Tuning a minibinder against a DUF7448 domain-containing protein

Target, a DUF7448 domain-containing protein or possibly one domain of it: MKVVEIFKGKVDYCLRFEDGSVLFSNHDRECCEHHWLDFSGLTLEDFEGLNFNLESDNFFERIQGYGIALLPTNGHPVRVPGYGGNNGYYSDQLDLILERPGMETKIYDITECQEIND

Starting binder, 93 residues: GMEELLKKIEKLINEIKEERKKNPNSEILRLILFSAKMLKFVVNQPGDPYYEYDLKTIERRLKVVEKKNPSPEAKELIKEVKELVEEAKKLNQ

Here is the predicted structure of the unmutated complex.
Amino acid sequence: MKVVEIFKGKVDYCLRFEDGSVLFSNHDRECCEHHWLDFSGLTLEDFEGLNFNLESDNFFERIQGYGIALLPTNGHPVRVPGYGGNNGYYSDQLDLILERPGMETKIYDITECQEIND
Amino acid sequence: GMEELLKKIEKLINEIKEERKKNPNSEILRLILFSAKMLKFVVNQPGDPYYEYDLKTIERRLKVVEKKNPSPEAKELIKEVKELVEEAKKLNQ
């Protein structure tokens, strides 16, 4: 499955795959904190020729303190940094969300995959 | 060595963050910070088979940022990231 678009969704940037699947990060905000994966620094050239198996949970790996690596079946990983800004009073929770057409949404805990800036 | 290079990259990241405080909505400064943080990660992985590939990726992304008409201050920051990318290449040789 190939990435065909990098676009700004309701909250932040998302990846769209050729089958209509969408990948993004989410943090349920309580106030003024922000936690996210930054897809906005990527381009379609970063994904050129890469295929992903979205049927498996192994399409990414966690990189503690940095972000994630998207793991294609056929090439180099694509590294995506994670960030958090929090005054220490709110949750640091960060989720990676995969929405696939006609399938149950998959949610992955990636809280460790971010650089926290106070 | 690598430890000295990491210290330079950390200093540069802090300089970029300080410049972002002056212009918090700058897409260009955000993309420069993105590249500098990736460089820090790459340098911390000296045995990674993708080391050289990741450095080339940083350079390609910085070329895209340069096309967005950066301010003189942002141009200097881009130059500094590029210089540290070159240092990172030499340390892997």

The site combined an acidic stretch of the target (D38, E45, D46), strands bearing I63, Y66, R79 and Y83, and loops carrying H76, P77 and E115. The binder faced it with its second and third helices and the loop between them. All structures and binding effects described here were computed, not measured. Each trial mutated the template, meaning the best design up to that point.

Trial 1 combined R30E and F34W in the binder's second helix. R30 had hydrogen-bonded to target S40, while F34 lay against target D38, G41 and P81. The pair was predicted to weaken binding and was dropped. No reliable bound structure emerged. A negative charge near target D38 or a bulkier ring could each have been responsible.

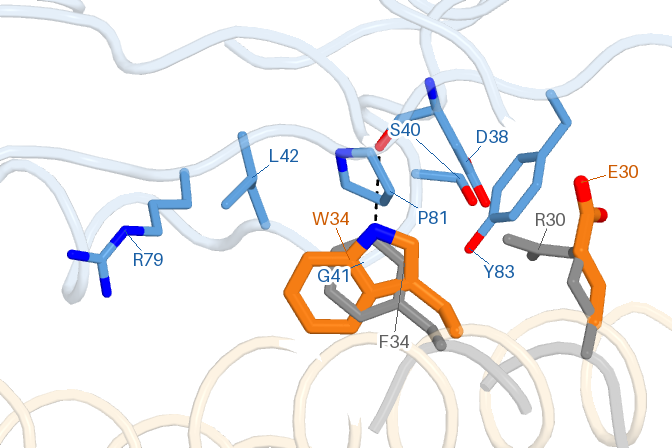
F34W and R30E near target D38, S40, G41 and P81, with old side chains in gray, new ones in orange and target residues in blue. Only one of the repeated predictions is pictured each time, with dashes for its possible hydrogen bonds; a bond that most other predictions lack is treated as absent in the text.

Trial 2 made K37E and F41L in the same helix. K37 had touched target Y83 and formed a salt bridge with target E115, and F41 had rested on target I63, Y66 and R79. This binder was expected to bind less avidly than the template, which stayed in place. Its position on the target was uncertain. Glutamate might repel E115, and leucine might cover less surface than the ring had.

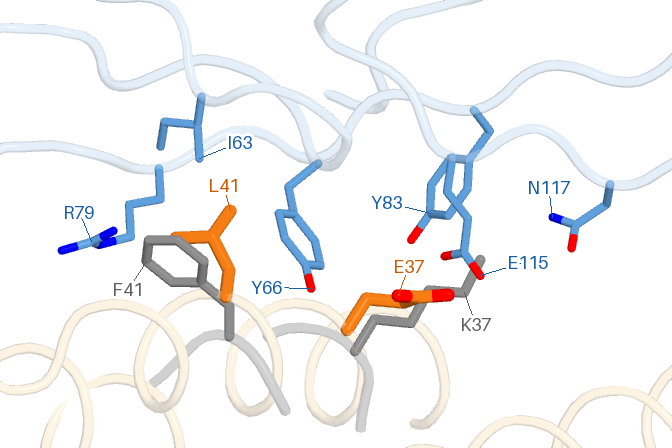
F41L and K37E with target I63, Y66, R79, Y83 and E115.

Trial 3 paired F41Y, at that same I63, Y66 and R79 patch, with Y50W in the binder's loop, where tyrosine had leaned on target H76 and P77. In the prediction the mutations helped binding, and both entered the template. Y41 kept the old packing and added a hydrogen bond to R79, W50 extended to target G75, and binder D54 packed against R79. The added hydroxyl and the broader ring were both plausible contributors.

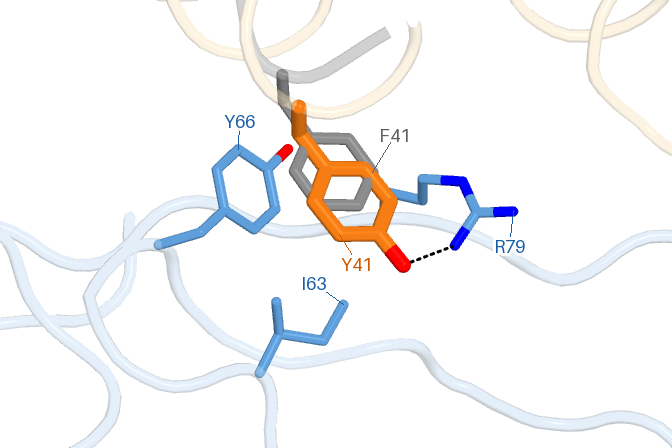
F41Y beside target I63, Y66 and R79.

Trial 4 tested R30T and Y41Q. In the template, R30 paired with target D38 and hydrogen-bonded to target S40, while Y41 packed on the I63 and Y66 patch and bonded to target R79. With these mutations, the binder was predicted to hold the target far less firmly, and neither was kept. No dependable complex was obtained. Removing a salt bridge and an aromatic contact together may have been too costly.

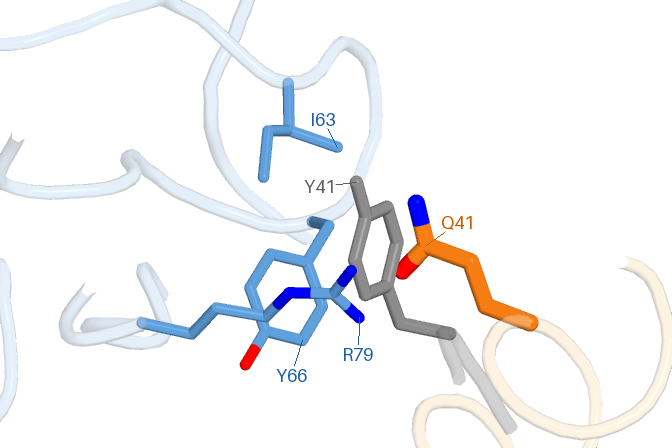
Y41Q beside target I63, Y66 and R79.

Trial 5 changed only K37R, where lysine had touched target Y83 and formed a salt bridge with target E115. The mutation strengthened predicted binding and was carried forward. Arginine preserved those contacts, packed on target Y66 and hydrogen-bonded to the backbone of target Y66 and G82. Its broad, flat guanidinium group can donate hydrogen bonds in several directions, so it probably engaged more of this site than lysine could.

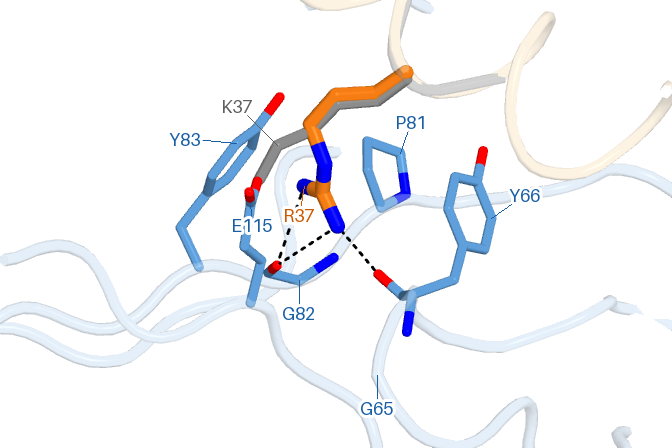
K37R among target Y66, G82, Y83 and E115.

Trial 6 introduced L31F in the second helix and R60L in the third. L31 had only grazed target G41, whereas R60 had formed salt bridges with target E45 and D46. The mutant was expected to bind far less avidly than the template and was set aside. It could not be placed with confidence. Leucine has no charge to offer those acids, though crowding by the new phenylalanine was also possible.

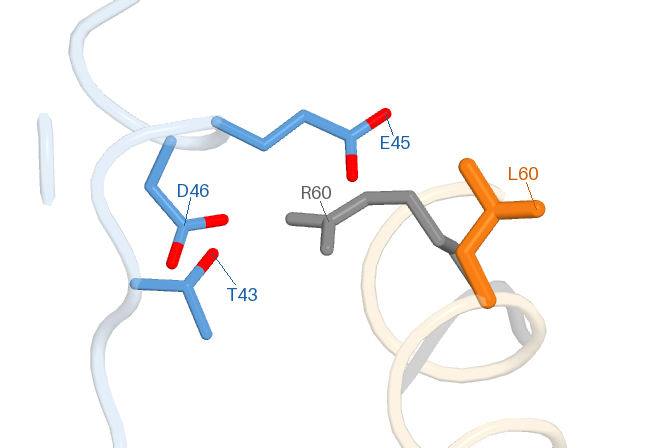
R60L near target T43, E45 and D46.

Trial 7 combined F34W with T57N in the third helix. F34 had packed against target D38, G41, L42 and P81, and T57 had made only slight contact with target D46. The calculation indicated that the pair hurt binding badly, so the template stood. W34 retained the packing and bonded to the backbone of D38, while N57 remained marginal. Binder R30 lost its bond to target S40 but paired with target D12, and binder R61 bonded to the G41 backbone. These contacts did not explain so large a loss.

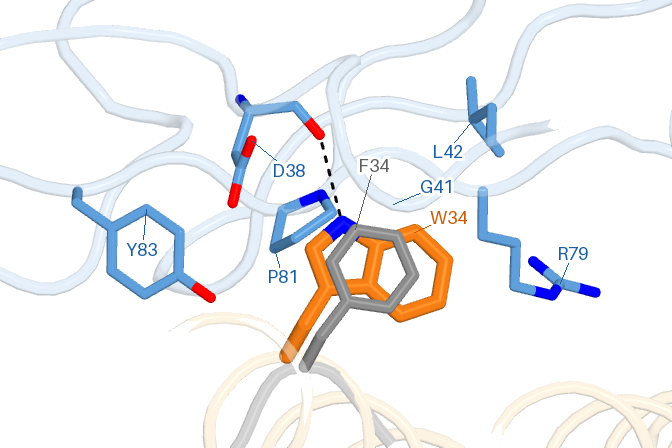
F34W against target D38, G41, L42 and P81.

Trial 8 joined R37A to Y41Q. R37 had engaged target Y66, G82, Y83 and E115, and Y41 had covered target I63, Y66 and R79. The modelled binder held the target much less firmly and was discarded. A37 merely brushed target P81 and Y83. Q41 stayed on its patch, bonding to the backbone of target V80 instead of to R79. Alanine's inability to replace arginine's polar contacts or bulk probably contributed.

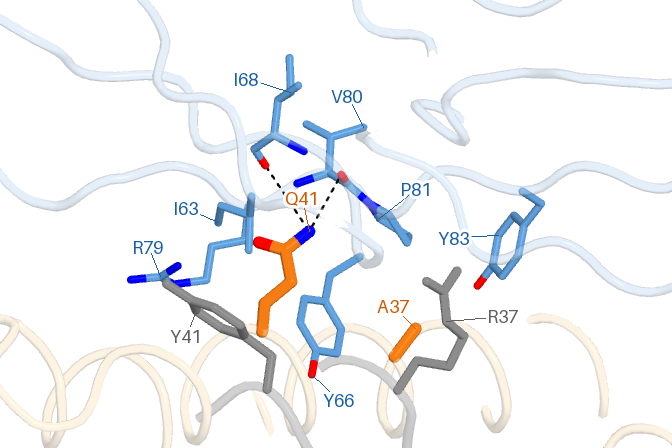
Y41Q and R37A with target I63, Y66, R79, V80, P81 and Y83.

Trial 9 made Y41Q alone, replacing the ring that lay on target I63, Y66 and R79. It weakened predicted binding and was not retained. Q41 touched only Y66, and binder D54 no longer packed on R79, although binder Q45 gained a hydrogen bond to it. A flexible amide seemed a poor substitute for an aromatic face. The loss was smaller than in trial 8, suggesting that R37A had carried its own cost there.

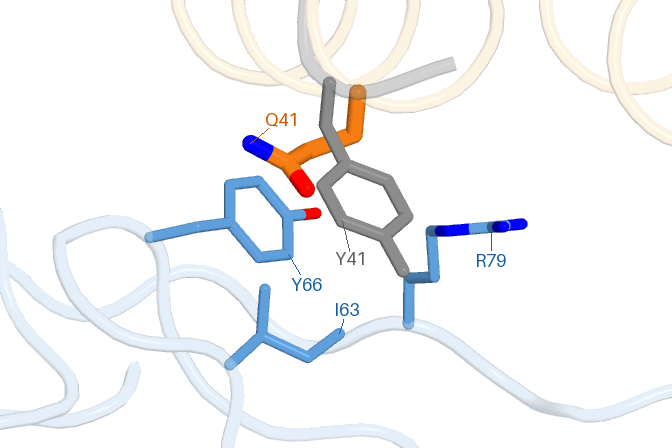
Y41Q on its own, with target I63, Y66 and R79.

Trial 10 tried R37Y and R61K. R37 had supplied backbone hydrogen bonds and the salt bridge to target E115, while R61, in the third helix, had paired with target D46. This binder was expected to bind about as avidly as the template, which was left unchanged. Y37 packed on target Y83 and E115 and hydrogen-bonded to target N117. K61 kept the D46 bridge and bonded to the backbone of target G41. These new contacts may have offset those lost with R37.

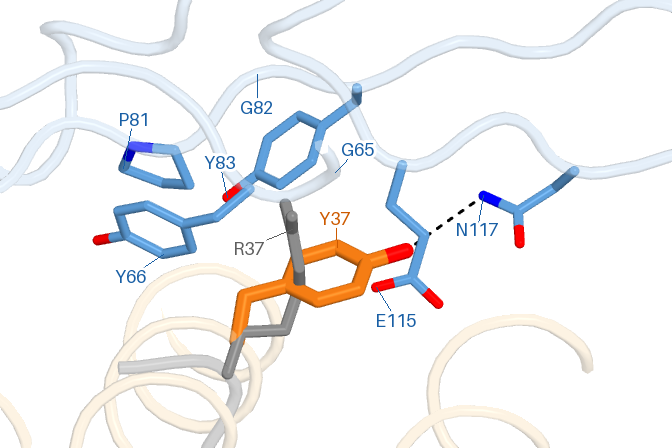
R37Y among target Y66, G82, Y83, E115 and N117.

Trial 11 made R37K and R60K. R37 had reached target E115 and the backbone of Y66 and G82, and R60 had bridged to both target E45 and D46. The swaps appeared to hurt computed binding severely, and both arginines stayed. K37 kept its salt bridge but lost the backbone bonds, while K60 paired only with E45. Charge alone was apparently insufficient, although reversing the gain of trial 5 left the share due to R60K uncertain.

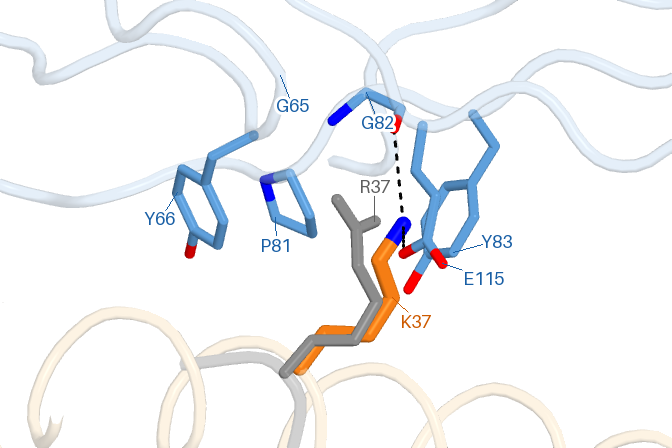
R37K with target Y66, G82, Y83 and E115.

Trial 12 combined F34Y with D54N in the third helix. F34 had sat against target D38, G41, L42 and P81, and D54 had formed a salt bridge with target R79. With this pair, the binder was predicted to hold on far less firmly, and it was dropped. No trustworthy binding arrangement was found. Neutralizing the partner of R79 was one plausible cause, and enlarging residue 34 was another.

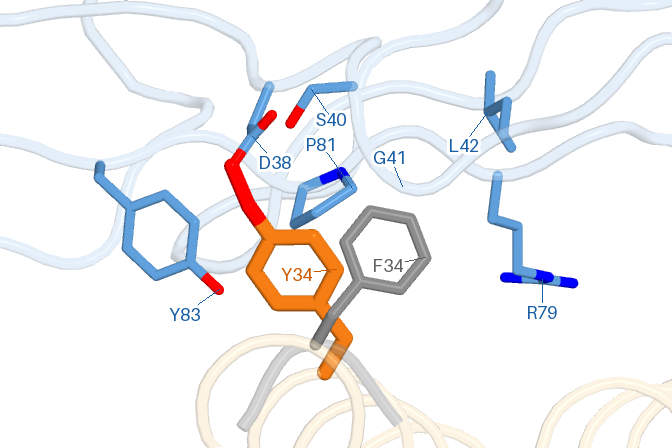
F34Y near target D38, G41, L42 and P81.

Trial 13 placed Y53L and R61Y in the third helix. Y53 had packed on and hydrogen-bonded to target H76, and R61 had paired with target D46. Together they weakened predicted binding and were not adopted. L53 still touched H76 but without the hydrogen bond, while Y61 contacted D46 through packing and a hydrogen bond. Losing the ring beside histidine or the charge beside aspartate could have accounted for the decline.

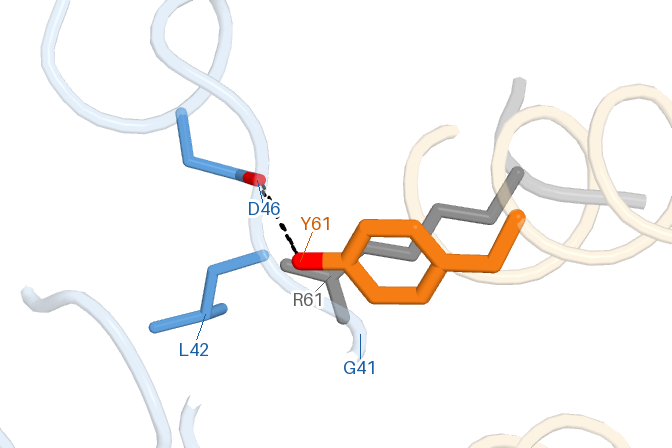
R61Y beside target G41, L42 and D46.

Trial 14 made F34A and M38T, a turn apart on the second helix. F34 had packed against target D38, G41, L42 and P81, while M38 had scarcely reached target Y66 and R79. The mutant was expected to bind more avidly and became the template. The backbone of A34 hydrogen-bonded to target Y83, and T38 packed on and bonded to Y66. Binder R30 gained packing on target W36 and binder R61 bonded to the R79 backbone, though Y41 lost its hydrogen bond to R79 and R37 its packing on Y66. Smaller side chains may have let the helix settle differently, but neither mutation could be credited alone.

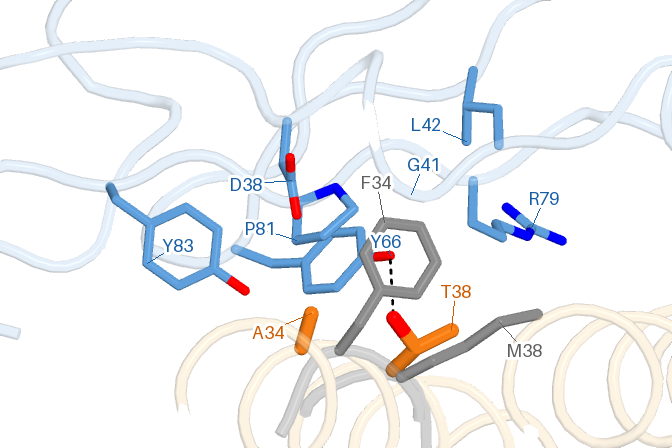
F34A and M38T with target D38, G41, L42, Y66, P81 and Y83.

Trial 15 introduced L31K and L33R in the second helix. L31 had lightly touched target D38, S40 and G41, and L33 had skimmed target Y83. The pair seemed to hurt binding in the model and was rejected. K31 packed on S40 and R33 on Y83, but neither formed a salt bridge. Contacts shifted elsewhere, with losses including binder K17 to target E115, R30 to target W36 and R37 to the target G65 backbone. The new side chains may have displaced better interactions.

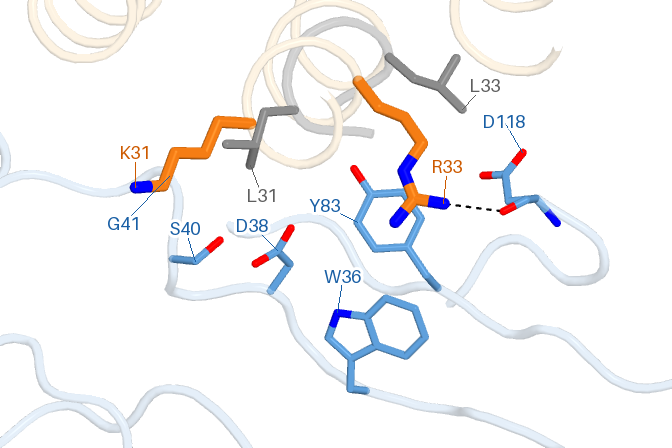
L33R and L31K near target D38, S40, G41 and Y83.

Trial 16 paired R20K, at a first-helix position without lasting target contact, with Y53F, where tyrosine had packed on target H76. The modelled binder held the target about as firmly, so the template was kept. K20 likewise made no persistent contact, and F53 still lay on H76, suggesting that the hydroxyl was dispensable.

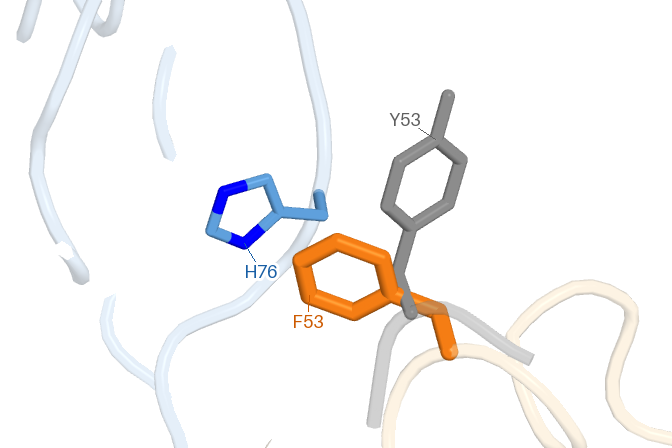
Y53F beside target H76.

The best design was that of trial 14, carrying F34A, K37R, M38T, F41Y and Y50W. It was predicted to bind far better than the start, with a confidently modelled interface.

Final binder: GMEELLKKIEKLINEIKEERKKNPNSEILRLILASARTLKYVVNQPGDPWYEYDLKTIERRLKVVEKKNPSPEAKELIKEVKELVEEAKKLNQ

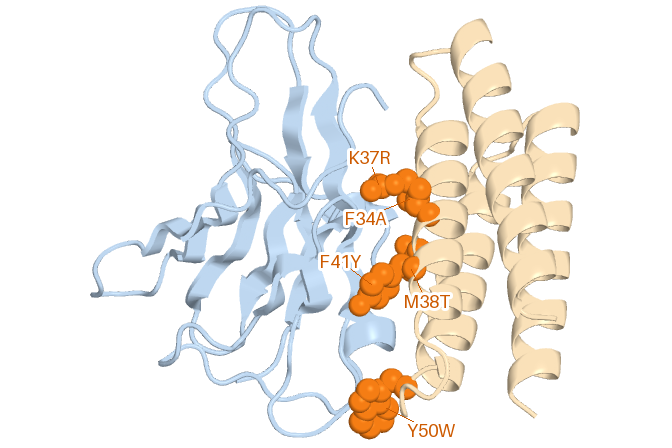
The final complex, with the target in pale blue, the binder in pale orange and side chains that differ from the start as orange spheres.

For this target, the predictions favored an aromatic residue at binder position 41, over target I63, Y66 and R79, and arginine rather than lysine at 37, reaching target E115 and the nearby backbone. Tyrosine at 37 was tolerated alongside R61K. Single mutations supported the preference for R37 and Y41, while the other lessons rested on paired changes. The favored design had small residues at 34 and 38, bonding to target Y83 and Y66, and rings at 50 and 53 against the target's H76 loop. It also matched charges, with binder R30 facing target D38, R60 and R61 facing the E45 and D46 patch, and D48 and D54 facing target R79. The predictions argued against removing or reversing the tested charges, shortening R60 to lysine, losing the ring at 41, enlarging residue 34, and putting positive side chains at both 31 and 33.